Client: The target is a DUF3253 domain-containing protein from Alphaproteobacteria.

Target sequence: MNDDTVDNTILSLVEASGAGKSISPAEAAQALDAENWRSRLSAVKQGAVRLAQAGRVEILRKGKPVGPADFKGVYRITLKT

Starting minibinder: SEKEYEKRYKYLESRIKEYDDLVRNGGGEENKKLIKKFEKDYDKWDKEIEKLIKILAKLEKKKKSQ

Consultant: All structures and binding outcomes here are predictions, with no experiments behind them.

Client: Binder Asp46 forms a salt bridge with target Arg61 and hydrogen-bonds to the Val74 backbone, while Ile53 rests on target Leu41. Is binding lower or higher after D46M and I53Y?

Consultant: Far lower, by prediction, with no reliable bound arrangement. Methionine cannot pair with arginine as an acid does, and tyrosine may be too bulky; either could be responsible.

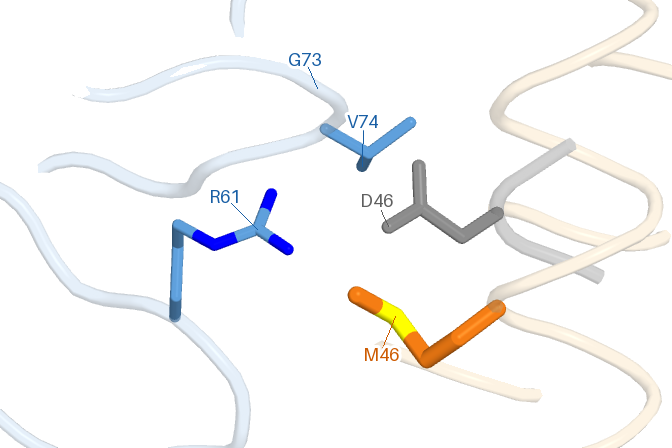
D46M beside target Arg61, Gly73 and Val74, with the old side chain gray, the new one orange and target residues blue. Only one of the repeated predictions is pictured each time, with dashes for its possible hydrogen bonds; the discussion ignores those that don't recur across predictions.

Client: In the starting design, Glu6 pairs with target Arg38 and Leu56 lies against it. Which way do E6Q and L56K shift affinity?

Consultant: Downward; predicted affinity drops sharply, and the binder's placement becomes uncertain. Removing a negative charge and adding a positive one probably suits that arginine poorly.

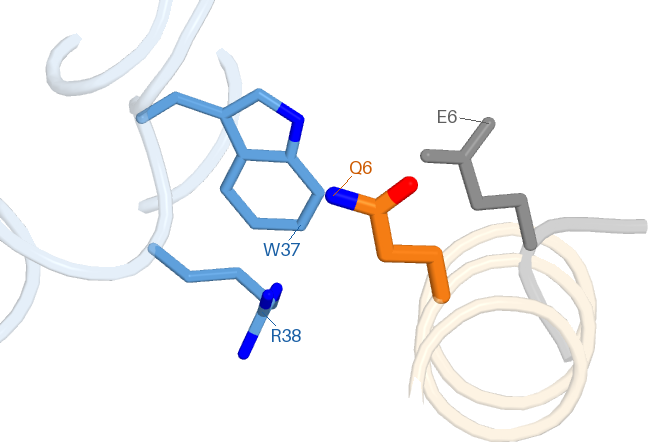
E6Q beside target Trp37 and Arg38.

Client: Binder Glu39 has no lasting target contact, while Glu60 touches target Asn36 and Arg38. Do E39M and E60A damage the interface?

Consultant: Yes, binding likely suffers. Ala60 only grazes those residues, perhaps being too short. Elsewhere, binder Ile53 leaves target Leu41, and Glu13 trades its salt bridge with target Arg76 for a hydrogen bond to Ser24.

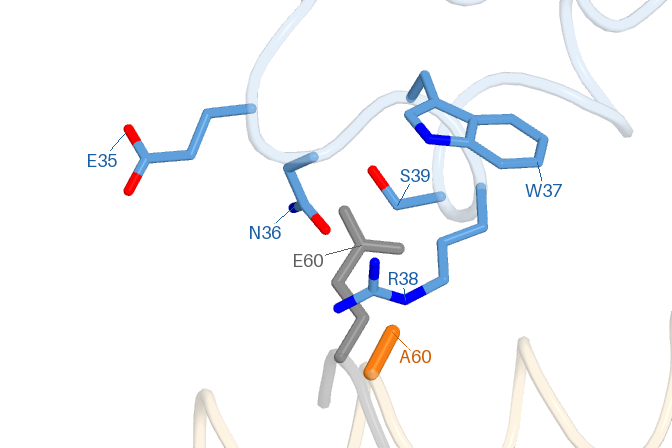
E60A beside target Asn36, Arg38 and Ser39.

Client: Binder Val23 sits against target Lys62, Gly63 and Lys64, and the binder's own Lys64 brushes target Asn36. Could V23Y and K64S boost binding?

Consultant: No, they likely reduce it. Tyr23 keeps target Gly63 and Lys64 but loses Lys62, and Ser64 finds no stable partner. Target Arg76 also loses its salt bridge and has binder Lys17 close by, so repulsion may contribute.

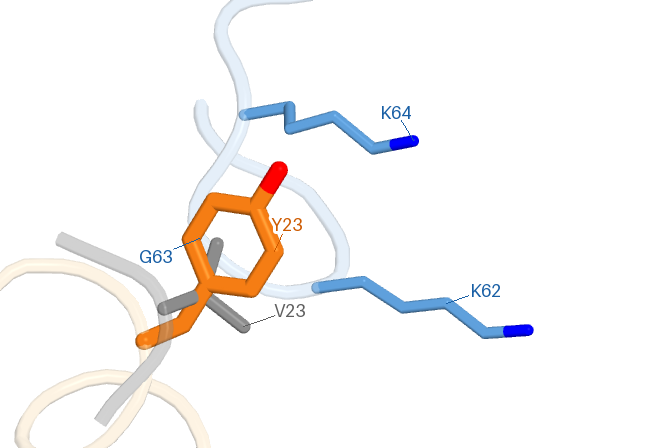
V23Y beside target Lys62, Gly63 and Lys64.

Client: E39P and E60R replace the binder's unengaged Glu39 and the glutamate against target Asn36 and Arg38. Is binding lower or higher?

Consultant: It is predicted to be much lower, with no dependable complex. Proline may disrupt the binder's second helix, and the new arginine may repel target Arg38.

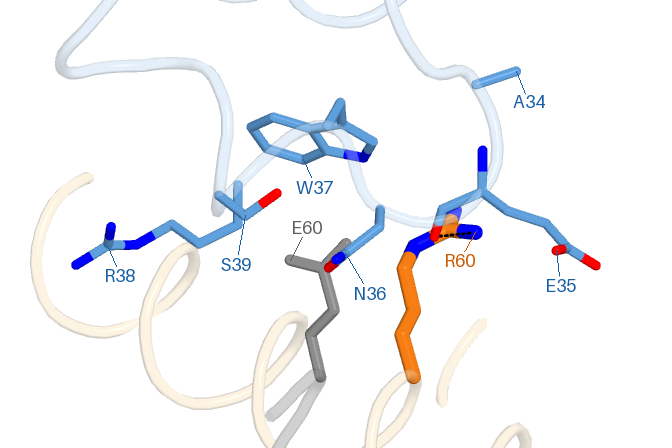
E60R beside target Asn36, Arg38 and Ser39.

Client: Binder Tyr9 lies on target Ala26 and Trp37, and Asp46 holds target Arg61 and Val74. Predict how Y9F and D46E shift affinity.

Consultant: Upward; affinity likely rises, and this becomes the best design so far, with both substitutions carried forward. Phe9 keeps the same partners, suggesting the hydroxyl is dispensable. Glu46 retains the salt bridge and backbone hydrogen bond and also touches target Gly73, so its extra reach may help, though neither substitution is tested alone. Binder Glu13 switches from target Arg76 to Ser24, and Glu2 loses its salt bridge with target Arg38.

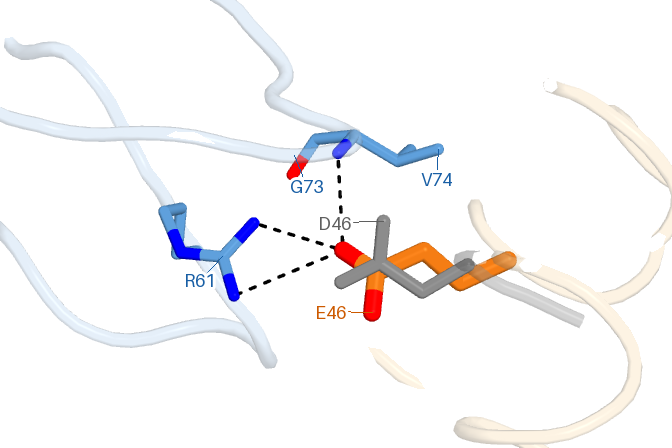
D46E beside target Arg61, Gly73 and Val74.

Client: Neither Gly27, in the binder's loop, nor Lys62, in its second helix, consistently touches the target. Do G27S and K62A harm the interface?

Consultant: No, binding likely holds. The new residues also stay clear of the target, which probably explains it. Neither is kept.

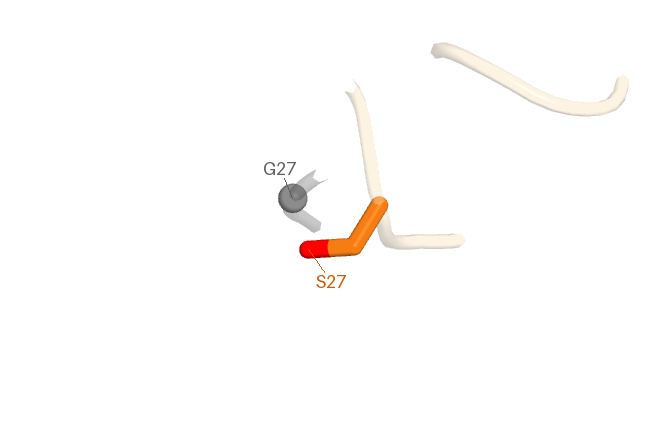
G27S, with no target residue near enough to draw.

Client: Binder Ile16 rests on target Val74, and Ile53 now meets target Arg38 and Leu41. Could I16Q and I53W strengthen binding?

Consultant: No, they likely weaken it greatly, and no convincing bound structure emerges. Glutamine puts a polar group against hydrophobic valine, while tryptophan, like the earlier tyrosine at 53, may not fit.

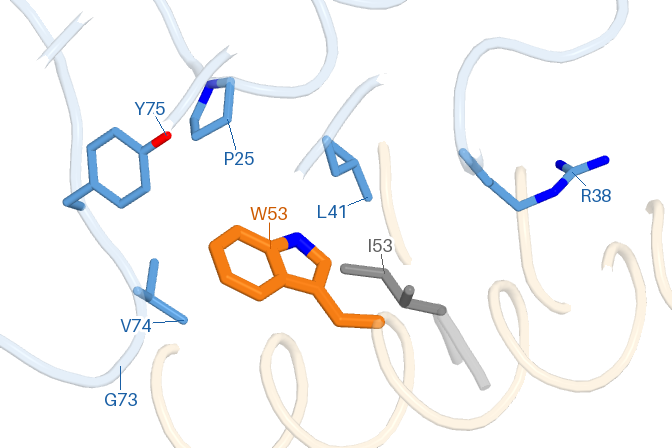
I53W beside target Pro25, Arg38, Leu41 and Val74.

Client: Binder Asp43 pairs with target Lys62, and Glu46 engages target Arg61, Gly73 and Val74. Is binding lower or higher after D43E and E46W?

Consultant: Much lower in the prediction, which cannot place the binder reliably. D43E preserves the charge, so losing the acid at 46 is the likelier cause, echoing the design with Met46.

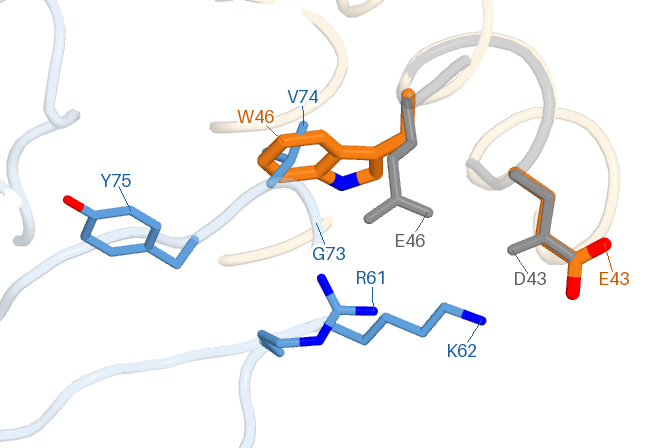
E46W and D43E laid onto the earlier design's pose, beside target Arg61, Lys62 and Val74.

Client: Binder Asp20 touches target Lys62 and Arg76 and hydrogen-bonds to the Gly63 backbone, while Val23 meets target Gly63 and Lys64. Which way do D20N and V23Y move affinity?

Consultant: Downward; affinity likely drops. Asn20 keeps the hydrogen bond but loses target Lys62, and Tyr23 keeps valine's partners. Binder Arg24 loses its bond to the target's Gly20 backbone. A neutral amide may suit this basic patch less well, or the larger ring may nudge the helix.

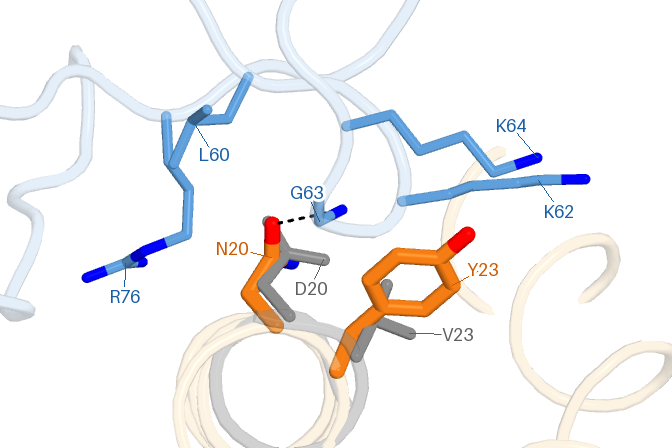
D20N and V23Y beside target Lys62, Gly63, Lys64 and Arg76.

Client: Binder Glu13 hydrogen-bonds to target Ser24, and Glu60 touches target Asn36. Can you tell me whether E13Y and E60L damage the interface?

Consultant: Yes, predicted binding suffers badly. Tyr13 lies against target Ser24, Pro25 and Val74 without the hydrogen bond, and Leu60 still meets target Asn36. The added packing apparently cannot make up for removing acids that face a basic surface.

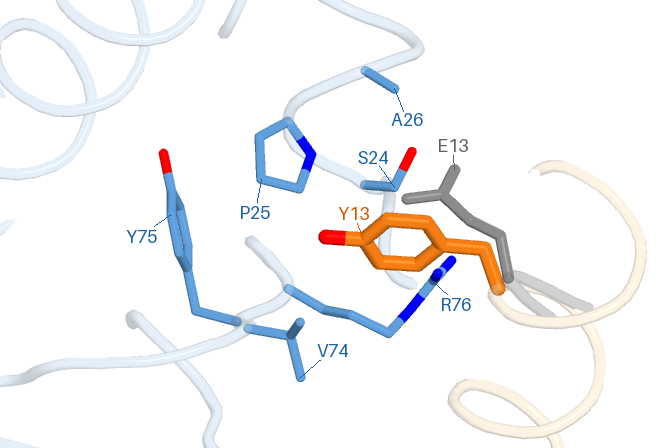
E13Y beside target Ser24, Pro25 and Val74.

Client: Binder Arg24 bonds to the target's Gly20 backbone and lies along its Leu60 and Gly63, while Glu13 bonds to target Ser24. Could E13H and R24S boost binding?

Consultant: No, a large loss is predicted, leaving no trustworthy complex. Serine is probably too short to span arginine's contacts, and histidine may be a poor stand-in for the acid.

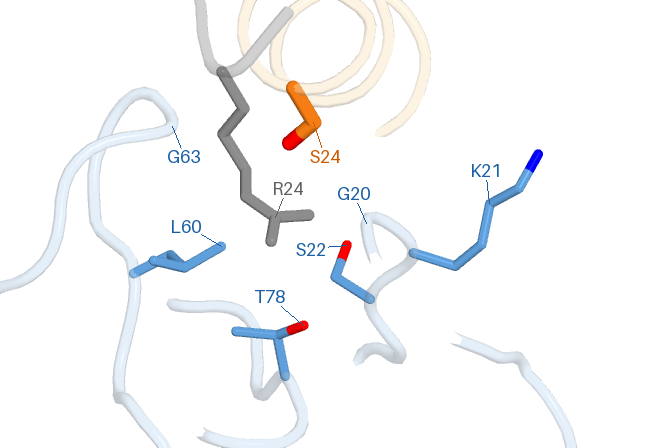
R24S beside target Gly20, Leu60 and Gly63.

Client: Binder Phe9 covers target Ala26 and Trp37, and Ile16 meets target Val74. Is binding lower or higher with F9V and I16Y?

Consultant: It is expected to be far lower, and the docking is unresolved. Valine may leave a gap where the ring was, while tyrosine may crowd target Val74.

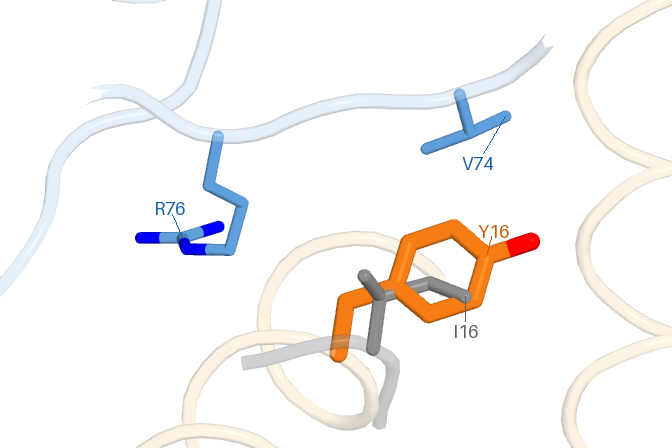
I16Y beside target Val74 and Arg76.

Client: Binder Asp20 and Arg24 hydrogen-bond to the target backbone at Gly63 and Gly20, respectively. Predict the direction for D20I and R24M.

Consultant: Downward; affinity likely falls. Ile20 touches target Lys62, Gly63 and Arg76, and Met24 touches target Gly20, Lys21, Leu60 and Thr78, but neither keeps its backbone bond. Binder Asn25 bonds to target Gly20 instead, while Ile16 loses target Val74. Nonpolar contact seems an incomplete replacement for these polar anchors.

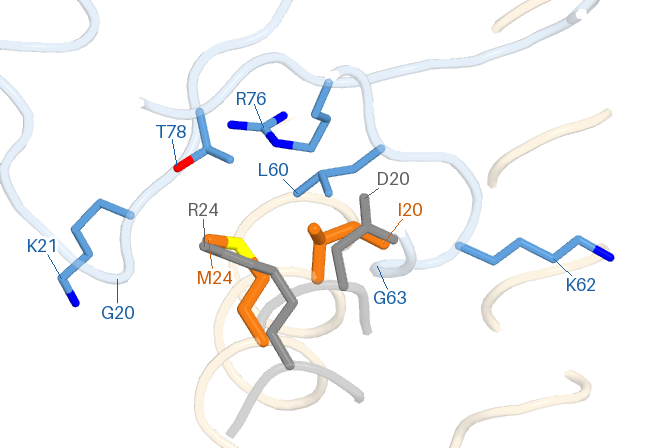
R24M and D20I beside target Gly20, Leu60, Gly63 and Arg76.

Client: Near the binder's C-terminus, Lys63 has no regular partner and Lys64 only skims target Asn36. Do K63R and K64N damage the interface?

Consultant: No, they likely benefit binding, and both are carried forward in the best design so far. Arg63 hydrogen-bonds to target Asn36 and the Glu35 backbone, and Asn64 also bonds to target Asn36. Binder Glu60 gains bonds to target Ser39 and the Arg38 backbone. Together, the substitutions plausibly fasten the helix end to this polar stretch.

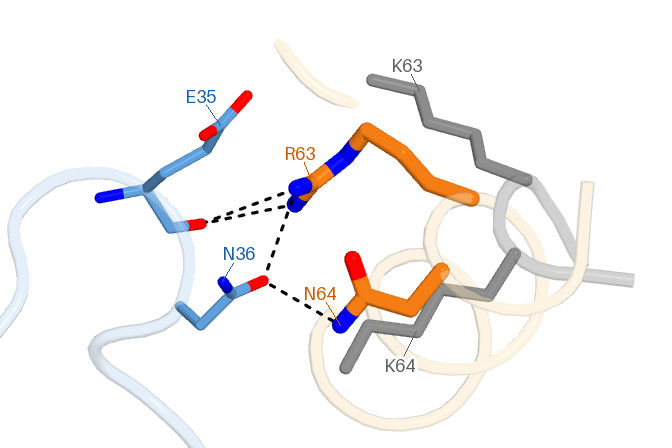
K63R and K64N beside target Glu35 and Asn36.

Client: In that design, binder Tyr19 grazes target Lys62, and Leu56 leans on target Trp37. Could Y19A and L56V improve binding?

Consultant: No, they likely reduce it greatly. Ala19 makes no lasting contact, and Val56 meets target Arg38 instead. Binder Glu60 loses target Asn36 and its bond to the Arg38 backbone, although Tyr42 gains bonds to the target backbone. The smaller side chains may let the helices settle differently, but the contacts do not show which matters more.

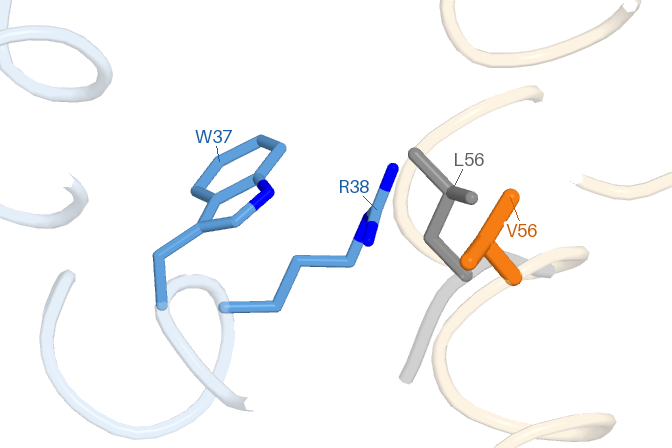
L56V beside target Trp37 and Arg38.

Client: Which design is best overall?

Consultant: The one carrying Y9F, D46E, K63R and K64N. It is predicted to bind far better than the start, with a confidently modelled interface.

Its sequence: SEKEYEKRFKYLESRIKEYDDLVRNGGGEENKKLIKKFEKDYDKWEKEIEKLIKILAKLEKKRNSQ

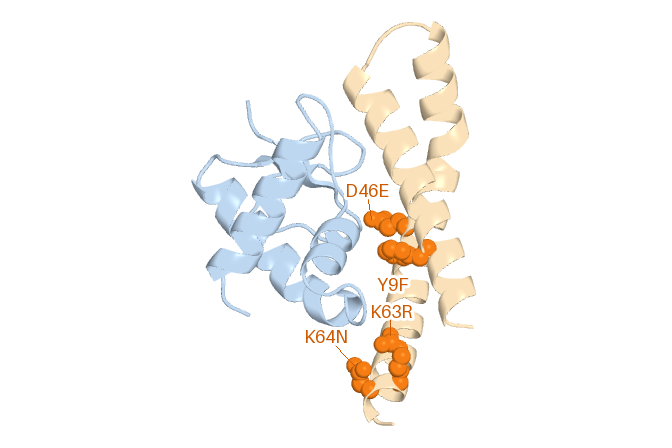
The whole final complex, with the target pale blue, the binder pale orange and side chains that differ from the start as orange spheres.

Client: What does this target want from a binder?

Consultant: The predictions favor acids facing its basic residues: binder Glu46 at target Arg61, Asp43 at target Lys62, and Asp20 beside target Lys62 and Arg76. They favor closely fitted hydrophobic side chains, with Phe9 and Leu56 on target Trp37, Ile16 and Ile49 on target Val74, and Ile53 on target Leu41. Hydrogen-bonding side chains complete the interface: Glu13 to target Ser24, Arg24 to target Gly20, and Glu60, Arg63 and Asn64 along the target's Glu35 to Ser39 stretch.

Because substitutions come in pairs, lessons about single positions remain inferences. Still, the predictions argue against removing the binder's acids at 6, 13, 20, 46 or 60, placing large aromatics at 16, 23 or 53, shortening 9, 24 or 56, putting proline in a helix, or adding positive charge beside target Arg38.